The target was a PaaI family thioesterase from Bradyrhizobium: MQSSSTTSEQNGDVPDGFVTVRNAGAFADRNGPLYLRLSDSTLGFCVSSAHCNPVGVCHGGWLGTFLDMQMPLTAMREGGLESQFLLTVSLSMDFLASGAKGSWVEGQATVLKRSKTLFFIQGLAVSGGVPLLRASGVYKMVPADRSRDVPKALK

The starting design was a 94-residue minibinder: DFETIAGTMRRTLASGREQRDGAAALKHFRIIGMYLRMLIPPDPEAVAAAIGDPDDPEVVEARRLKRDYERLLVIYREILAELEALNRELRAAQ

The two are predicted to dock like this:
Amino acid sequence: MQSSSTTSEQNGDVPDGFVTVRNAGAFADRNGPLYLRLSDSTLGFCVSSAHCNPVGVCHGGWLGTFLDMQMPLTAMREGGLESQFLLTVSLSMDFLASGAKGSWVEGQATVLKRSKTLFFIQGLAVSGGVPLLRASGVYKMVPADRSRDVPKALK
Amino acid sequence: DFETIAGTMRRTLASGREQRDGAAALKHFRIIGMYLRMLIPPDPEAVAAAIGDPDDPEVVEARRLKRDYERLLVIYREILAELEALNRELRAAQ
């Protein structure tokens, strides 16, 4: 039964399967809340007034940042890169449609190619089945920063 | 959020046992560990200091989130140990 997911998207409610991201770095945490679907690494957020430009639609730069987080997350899941970090080398974006205040936005990403140190990734930000932003990125694989506060249970 | 996360972890273990593939299940489970790093809740003492009232509802919620997260870490370590043991058992059978 498709009981709640469509309603959640229309009212900005978080769809089933998403949990609150609370520790993704100061910038991401201030511009959240972000949500993560654990089953497939999909990020999502609801467009709030804090995300909007003066016209009242989601700022394109935030959508770009959102995909800049989605694309490496998907790549790390696919590659099993739990001890690696992906550094943005290049990011290109095509703005396709406006994200209305109150709408639910999800990320999608596909790794197109990976070499020894580089990942070529395509991303899409989608709301209600409508693509808002198309992006492509090049990411460099680097070792994770050991200075991060990581609970011992996860090391 | 607790039930969703704990459920995901338990399903990974069940899948590893059902498919009898400890190595693949362990690899997938370590990615869940990466996700848990993104779910670390705010420090309740820092929230209390910022608000100036240790009984504020936000502080109470922060304490609850921290307790739940600590329970998730226990579950994570328990399942990790079971998957490691499964992987060792399956490799020894080869």

The site on the target took in a loop from G17 to N23, the stretch from L36 to S41, helical residues L73, M76 and R77, and a C-terminal segment around P151 and L154. The binder's N-terminus and first helix lay against target V19 and L38, its second helix crossed the middle of the site, and its fourth reached the C-terminal segment. All structures and binding outcomes here were predicted by computer, and none was measured in an experiment. Each variant was made from, and compared with, the best design so far, called the incumbent.

The first variant combined I5L and M38I. Binder I5 had packed on target V19 and L38, while M38 lay against target V21 and L73 and made backbone hydrogen bonds with R22 and N23. The variant was predicted to bind far worse, and the model could not place it reliably. Isoleucine branches close to the backbone and may have fitted poorly where flexible methionine sat, though I5L could also have been responsible.

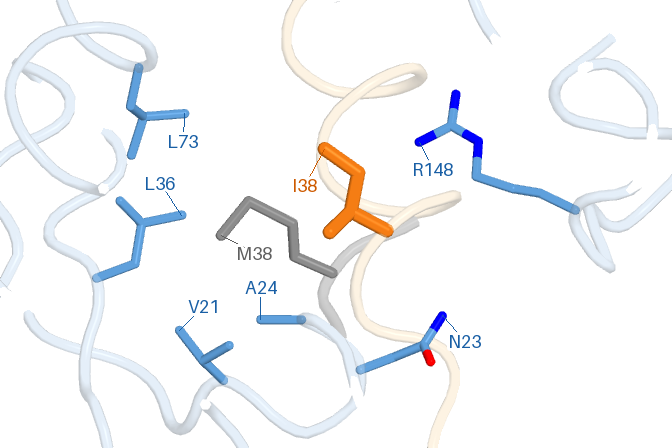
Binder mutation M38I near target V21, N23 and L73, with the old side chain gray, the new one orange and target residues blue. In every panel, a dashed line is a polar contact in that particular model; the text follows the consensus of the predictions, so the two can differ.

D1E lengthened the binder's first side chain by one carbon. The aspartate had touched target V19 and hydrogen-bonded to T20, including its backbone. Predicted affinity increased, and this variant became the incumbent. Glutamate kept those contacts, packed on T20 and added a salt bridge with target R22, probably because the longer chain brought its negative charge within reach.

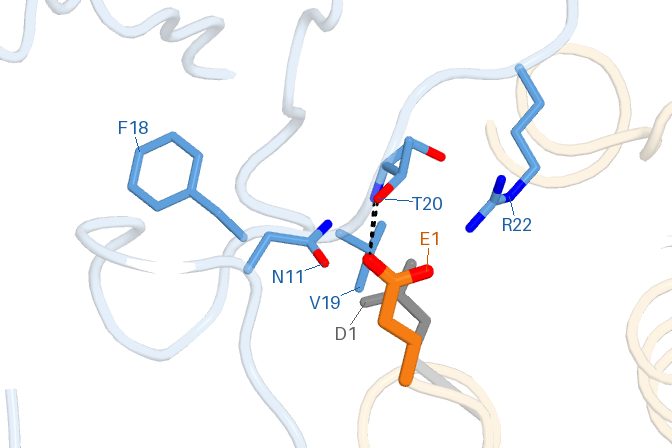
Binder mutation D1E beside target V19, T20 and R22.

K27N, P41R and L65I came next. Binder K27 had grazed target G79 and G80, P41 had brushed target R22, and L65 had packed on that same arginine. The variant scored far below the incumbent. The new N27 and R41 made only glancing contacts, and I65 had no steady partner. Binder Y35 gained contacts with target V19 and T20 but lost its hydrogen bond to S41, and binder R37 lost its bond to target N23. The interface seemed to have shifted, with no single mutation clearly to blame.

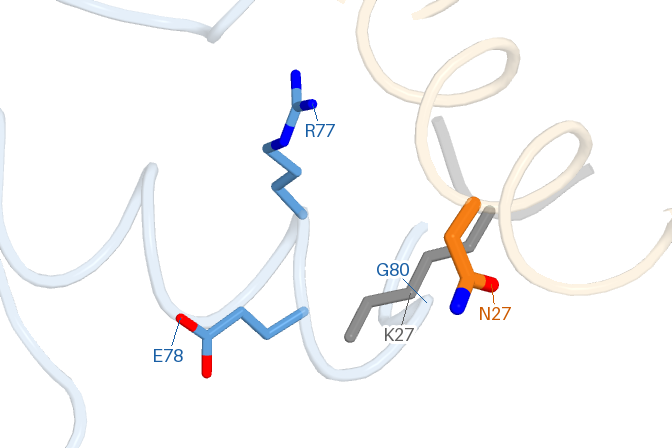
Binder mutation K27N near target R77, E78 and G80.

R30K, Y35I and L36V all fell in the binder's second helix. Y35 had packed on target L36 and L38 and hydrogen-bonded to S41, whereas binder R30 and L36 had no steady contacts in the incumbent. Predicted affinity decreased sharply, and no trustworthy pose emerged. Two adjacent beta-branched residues may have strained the helix, but the three mutations could not be separated.

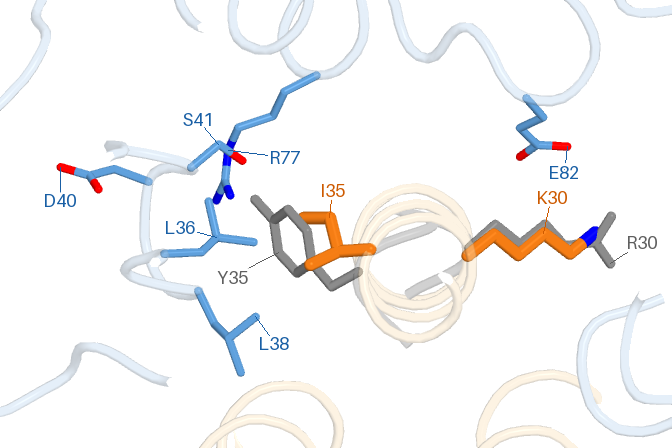
Binder mutations Y35I and R30K, with target L36, L38, S41, R77 and E82.

Y35W and R37F put new aromatic rings in the same helix. Binder Y35 had engaged target L36, L38 and S41, and binder R37 had packed on target L154 while its backbone bonded to N23. This pair was predicted to bind worse. Tryptophan kept the tyrosine's contacts and also reached target L73 and M76, while phenylalanine kept the backbone bond but lost L154. That loss may have mattered, or the tryptophan may have crowded the site; its extra contacts did not ensure a better result.

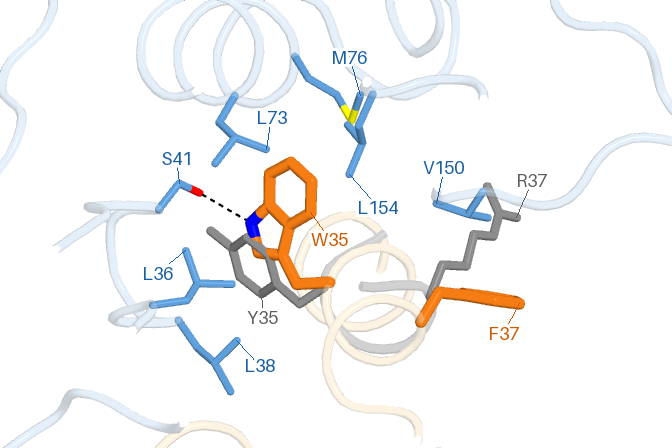
Binder mutations Y35W and R37F among target L36, L38, S41, L73, M76 and L154.

Y76I changed a residue in the binder's fourth helix that had touched target L154 in the starting design but had no steady contact in the incumbent. The variant scored far below the incumbent and could not be docked with confidence. The contacts did not explain this. Perhaps the tyrosine supported the binder's own fold.

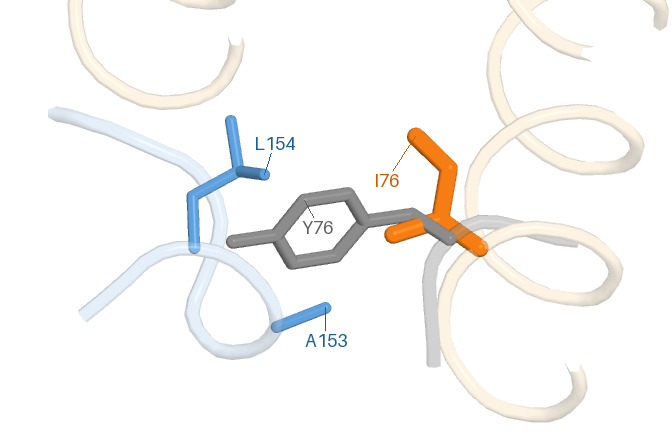
Binder mutation Y76I near target A153 and L154.

E1R reversed the charge of the binder residue that packed on target V19, hydrogen-bonded to T20 and formed the salt bridge with R22. It was predicted to bind far worse, with no dependable pose. An arginine here would face another arginine, so attraction had probably given way to repulsion.

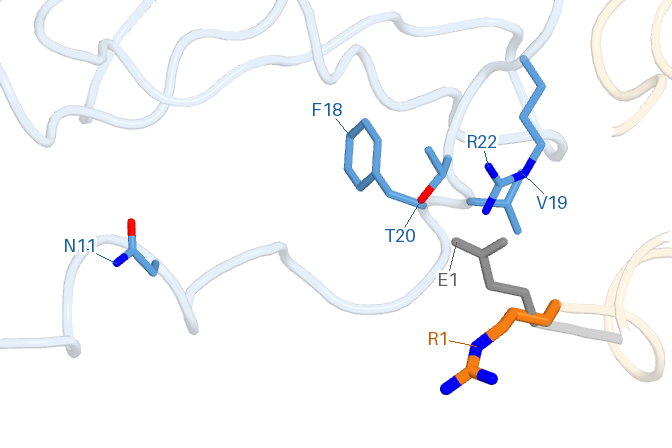
Binder mutation E1R beside target V19, T20 and R22.

Y35V put a small hydrophobic side chain in place of the binder tyrosine that touched target L36, L38 and S41. Predicted affinity was about unchanged, and the incumbent stayed. Valine packed only on target L36 and could not hydrogen-bond to S41, which suggested that the tyrosine's ring and hydroxyl had brought little net benefit.

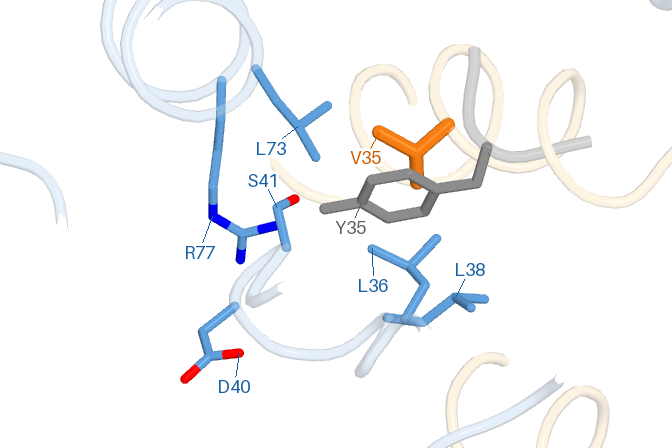
Binder mutation Y35V, with target L36, L38 and S41.

Another variant carried L36E, R37L and L73Y. Of these binder residues, only R37 had steady contacts in the incumbent, with target N23 and L154, although the two leucines had touched the target's C-terminal segment in the starting design. Predicted affinity decreased greatly, and the binder's placement was uncertain. A new charge or a bulkier ring may have disturbed packing near that segment, as might the loss of the arginine.

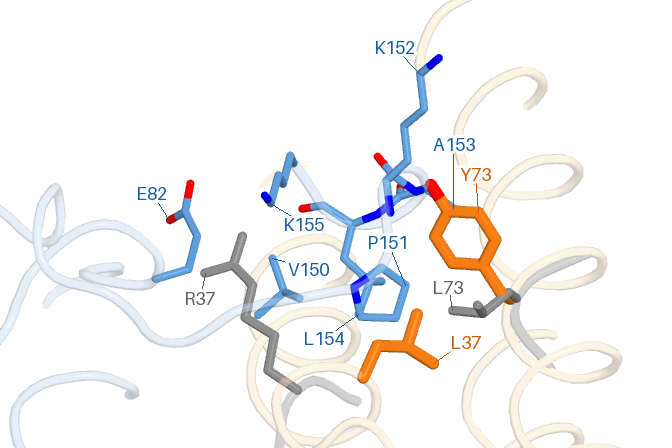
Binder mutations R37L and L73Y near target V150, P151, A153 and L154.

I5V, I31Q and L39M altered three hydrophobic contacts. Binder I5 had rested on target V19 and L38, I31 on target R77 and G80, and L39 on target V19. The variant scored far below the incumbent. V5 and M39 kept the same partners, while Q31 traded its packing for a hydrogen bond to the backbone of target R77. That trade may have been a poor one, or the fit around V19 may have loosened.

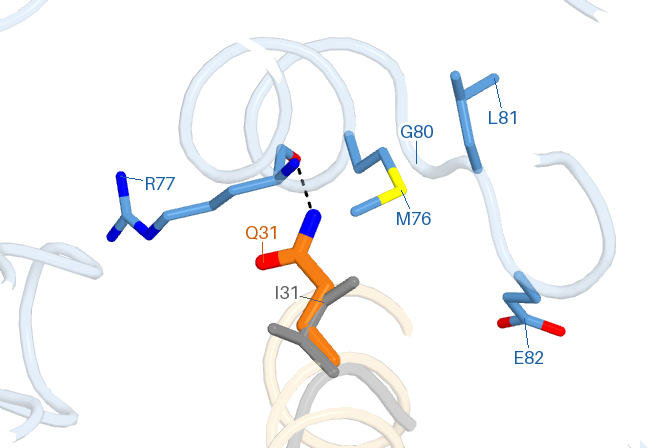
Binder mutation I31Q near target M76, R77 and G80.

Y35V was then paired with L65E, replacing the binder's tyrosine on target L36, L38 and S41 and its leucine on target R22. The pair was predicted to bind far worse. V35 packed on target L36 and L38, and E65 formed a salt bridge with R22, but binder E1 lost its own bridge to that arginine and I31 lost target G80. Since Y35V alone had been neutral, L65E was the likely cause. It seemed to give up useful packing merely to compete with E1.

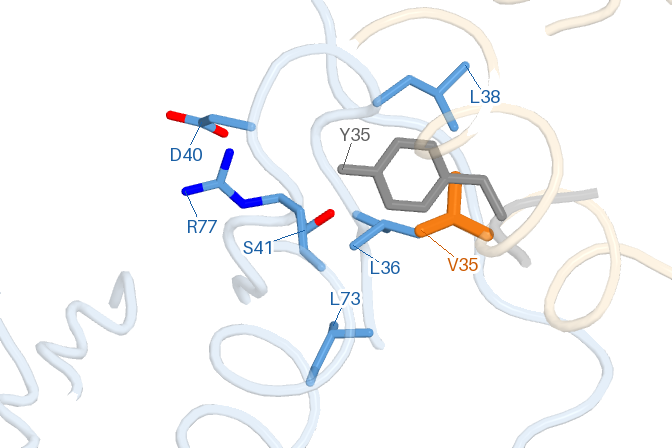
Binder mutation Y35V, with target L36, L38, S41 and R77.

I31A and Y35Q shrank two side chains of the second helix. Binder I31 had packed on target R77 and G80, and Y35 had contacted target L36, L38 and S41. This variant scored above the incumbent and replaced it. Alanine still touched target R77, while glutamine kept the tyrosine's contacts, packed on S41 and added a hydrogen bond to target R77. A flexible amide plausibly suited this partly polar patch, though neither mutation was tested alone.

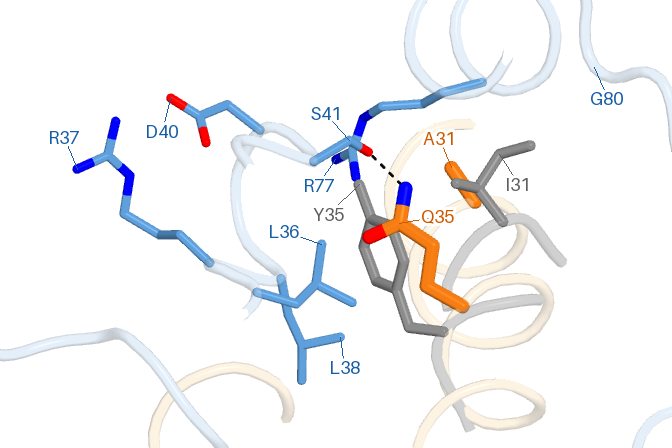
Binder mutations Y35Q and I31A among target L36, L38, S41, R77 and G80.

F29L, A31I and L90E followed, with A31I restoring the original residue. Binder A31 had touched target R77, while F29 and L90 had no steady target contacts. The variant was predicted to bind better and became the incumbent. I31 packed on target R77, and L29 and E90 made no steady contact. Binder M34 moved from target L81 to M76, while Q35 stopped packing on target S41 and L39 on target L38. These small shifts did not clearly explain the gain, which might have come from within the binder.

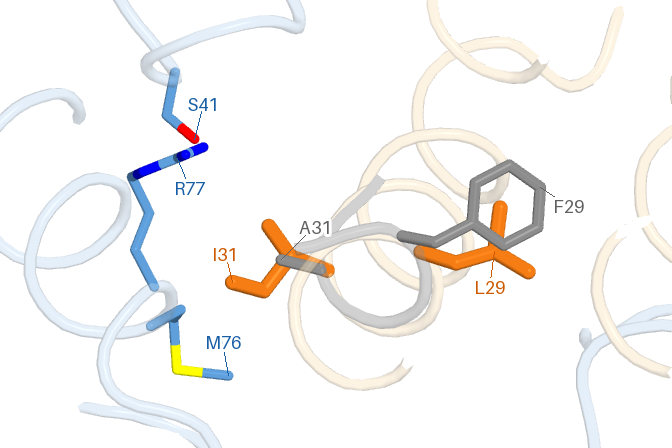
Binder mutations A31I and F29L, with target S41, M76 and R77.

L65K placed a positive charge where the binder's leucine had packed on target R22. Predicted affinity decreased steeply. The lysine sat close to the like-charged arginine, and binder M34 regained target L81. Repulsion probably contributed, but glutamate had also fared badly here, so the position seemed to favor leucine's nonpolar packing over either charge.

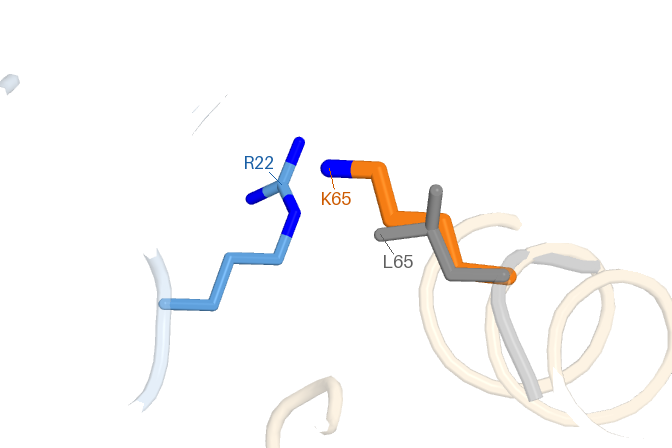
Binder mutation L65K beside target R22.

E1R, L65Q and Y69H were tried together. Binder E1 had engaged target V19, T20 and R22, L65 had packed on R22, and Y69 had lightly touched target P151 and L154. The variant scored far below the incumbent, and its pose was unresolved. E1R alone had been very damaging earlier, so little could be inferred about the other two mutations.

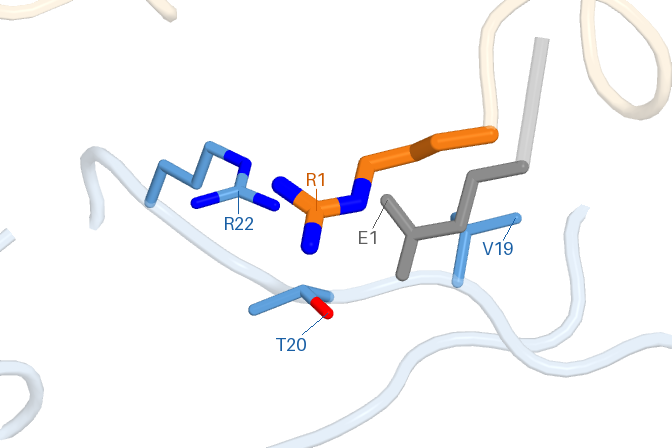
Binder mutation E1R, with target V19, T20 and R22.

The best design overall carried D1E, F29L, Y35Q and L90E. It was predicted to bind far better than the starting design, with a confidently modelled interface, and its sequence was: EFETIAGTMRRTLASGREQRDGAAALKHLRIIGMQLRMLIPPDPEAVAAAIGDPDDPEVVEARRLKRDYERLLVIYREILAELEALNREERAAQ

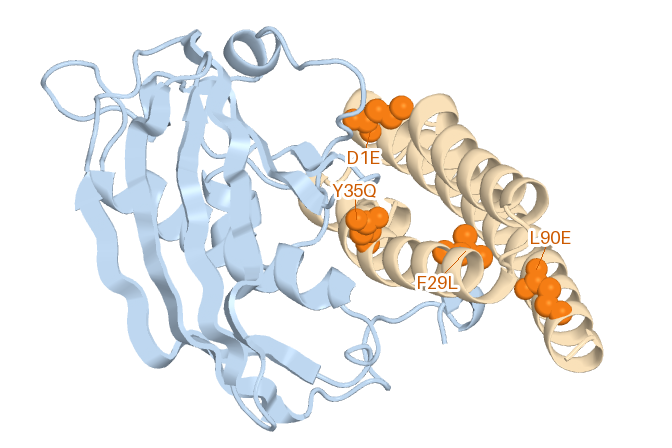
The final complex, with the target pale blue, the binder pale orange and the side chains that differ from the start as orange spheres.

The predictions favored a binder that met target R22 in two ways, with glutamate at position 1 for a salt bridge and leucine at 65 for packing. Hydrophobic binder residues I5, I31, M34, M38 and L39 covered target V19, V21, L38, L73, M76 and R77, while the backbone of binder R37 and M38 bonded to the target loop at R22 and N23. Position 35 tolerated valine, but the best design used glutamine, which there hydrogen-bonded to target S41 and the backbone of L38. Binder L36, I40, L73 and Y76 supplied nonpolar surface for the target's C-terminal segment. The clearest things to avoid, by these predictions, were arginine at position 1, either charge at 65, and replacing Y76 with isoleucine, even though that tyrosine did not always touch the target.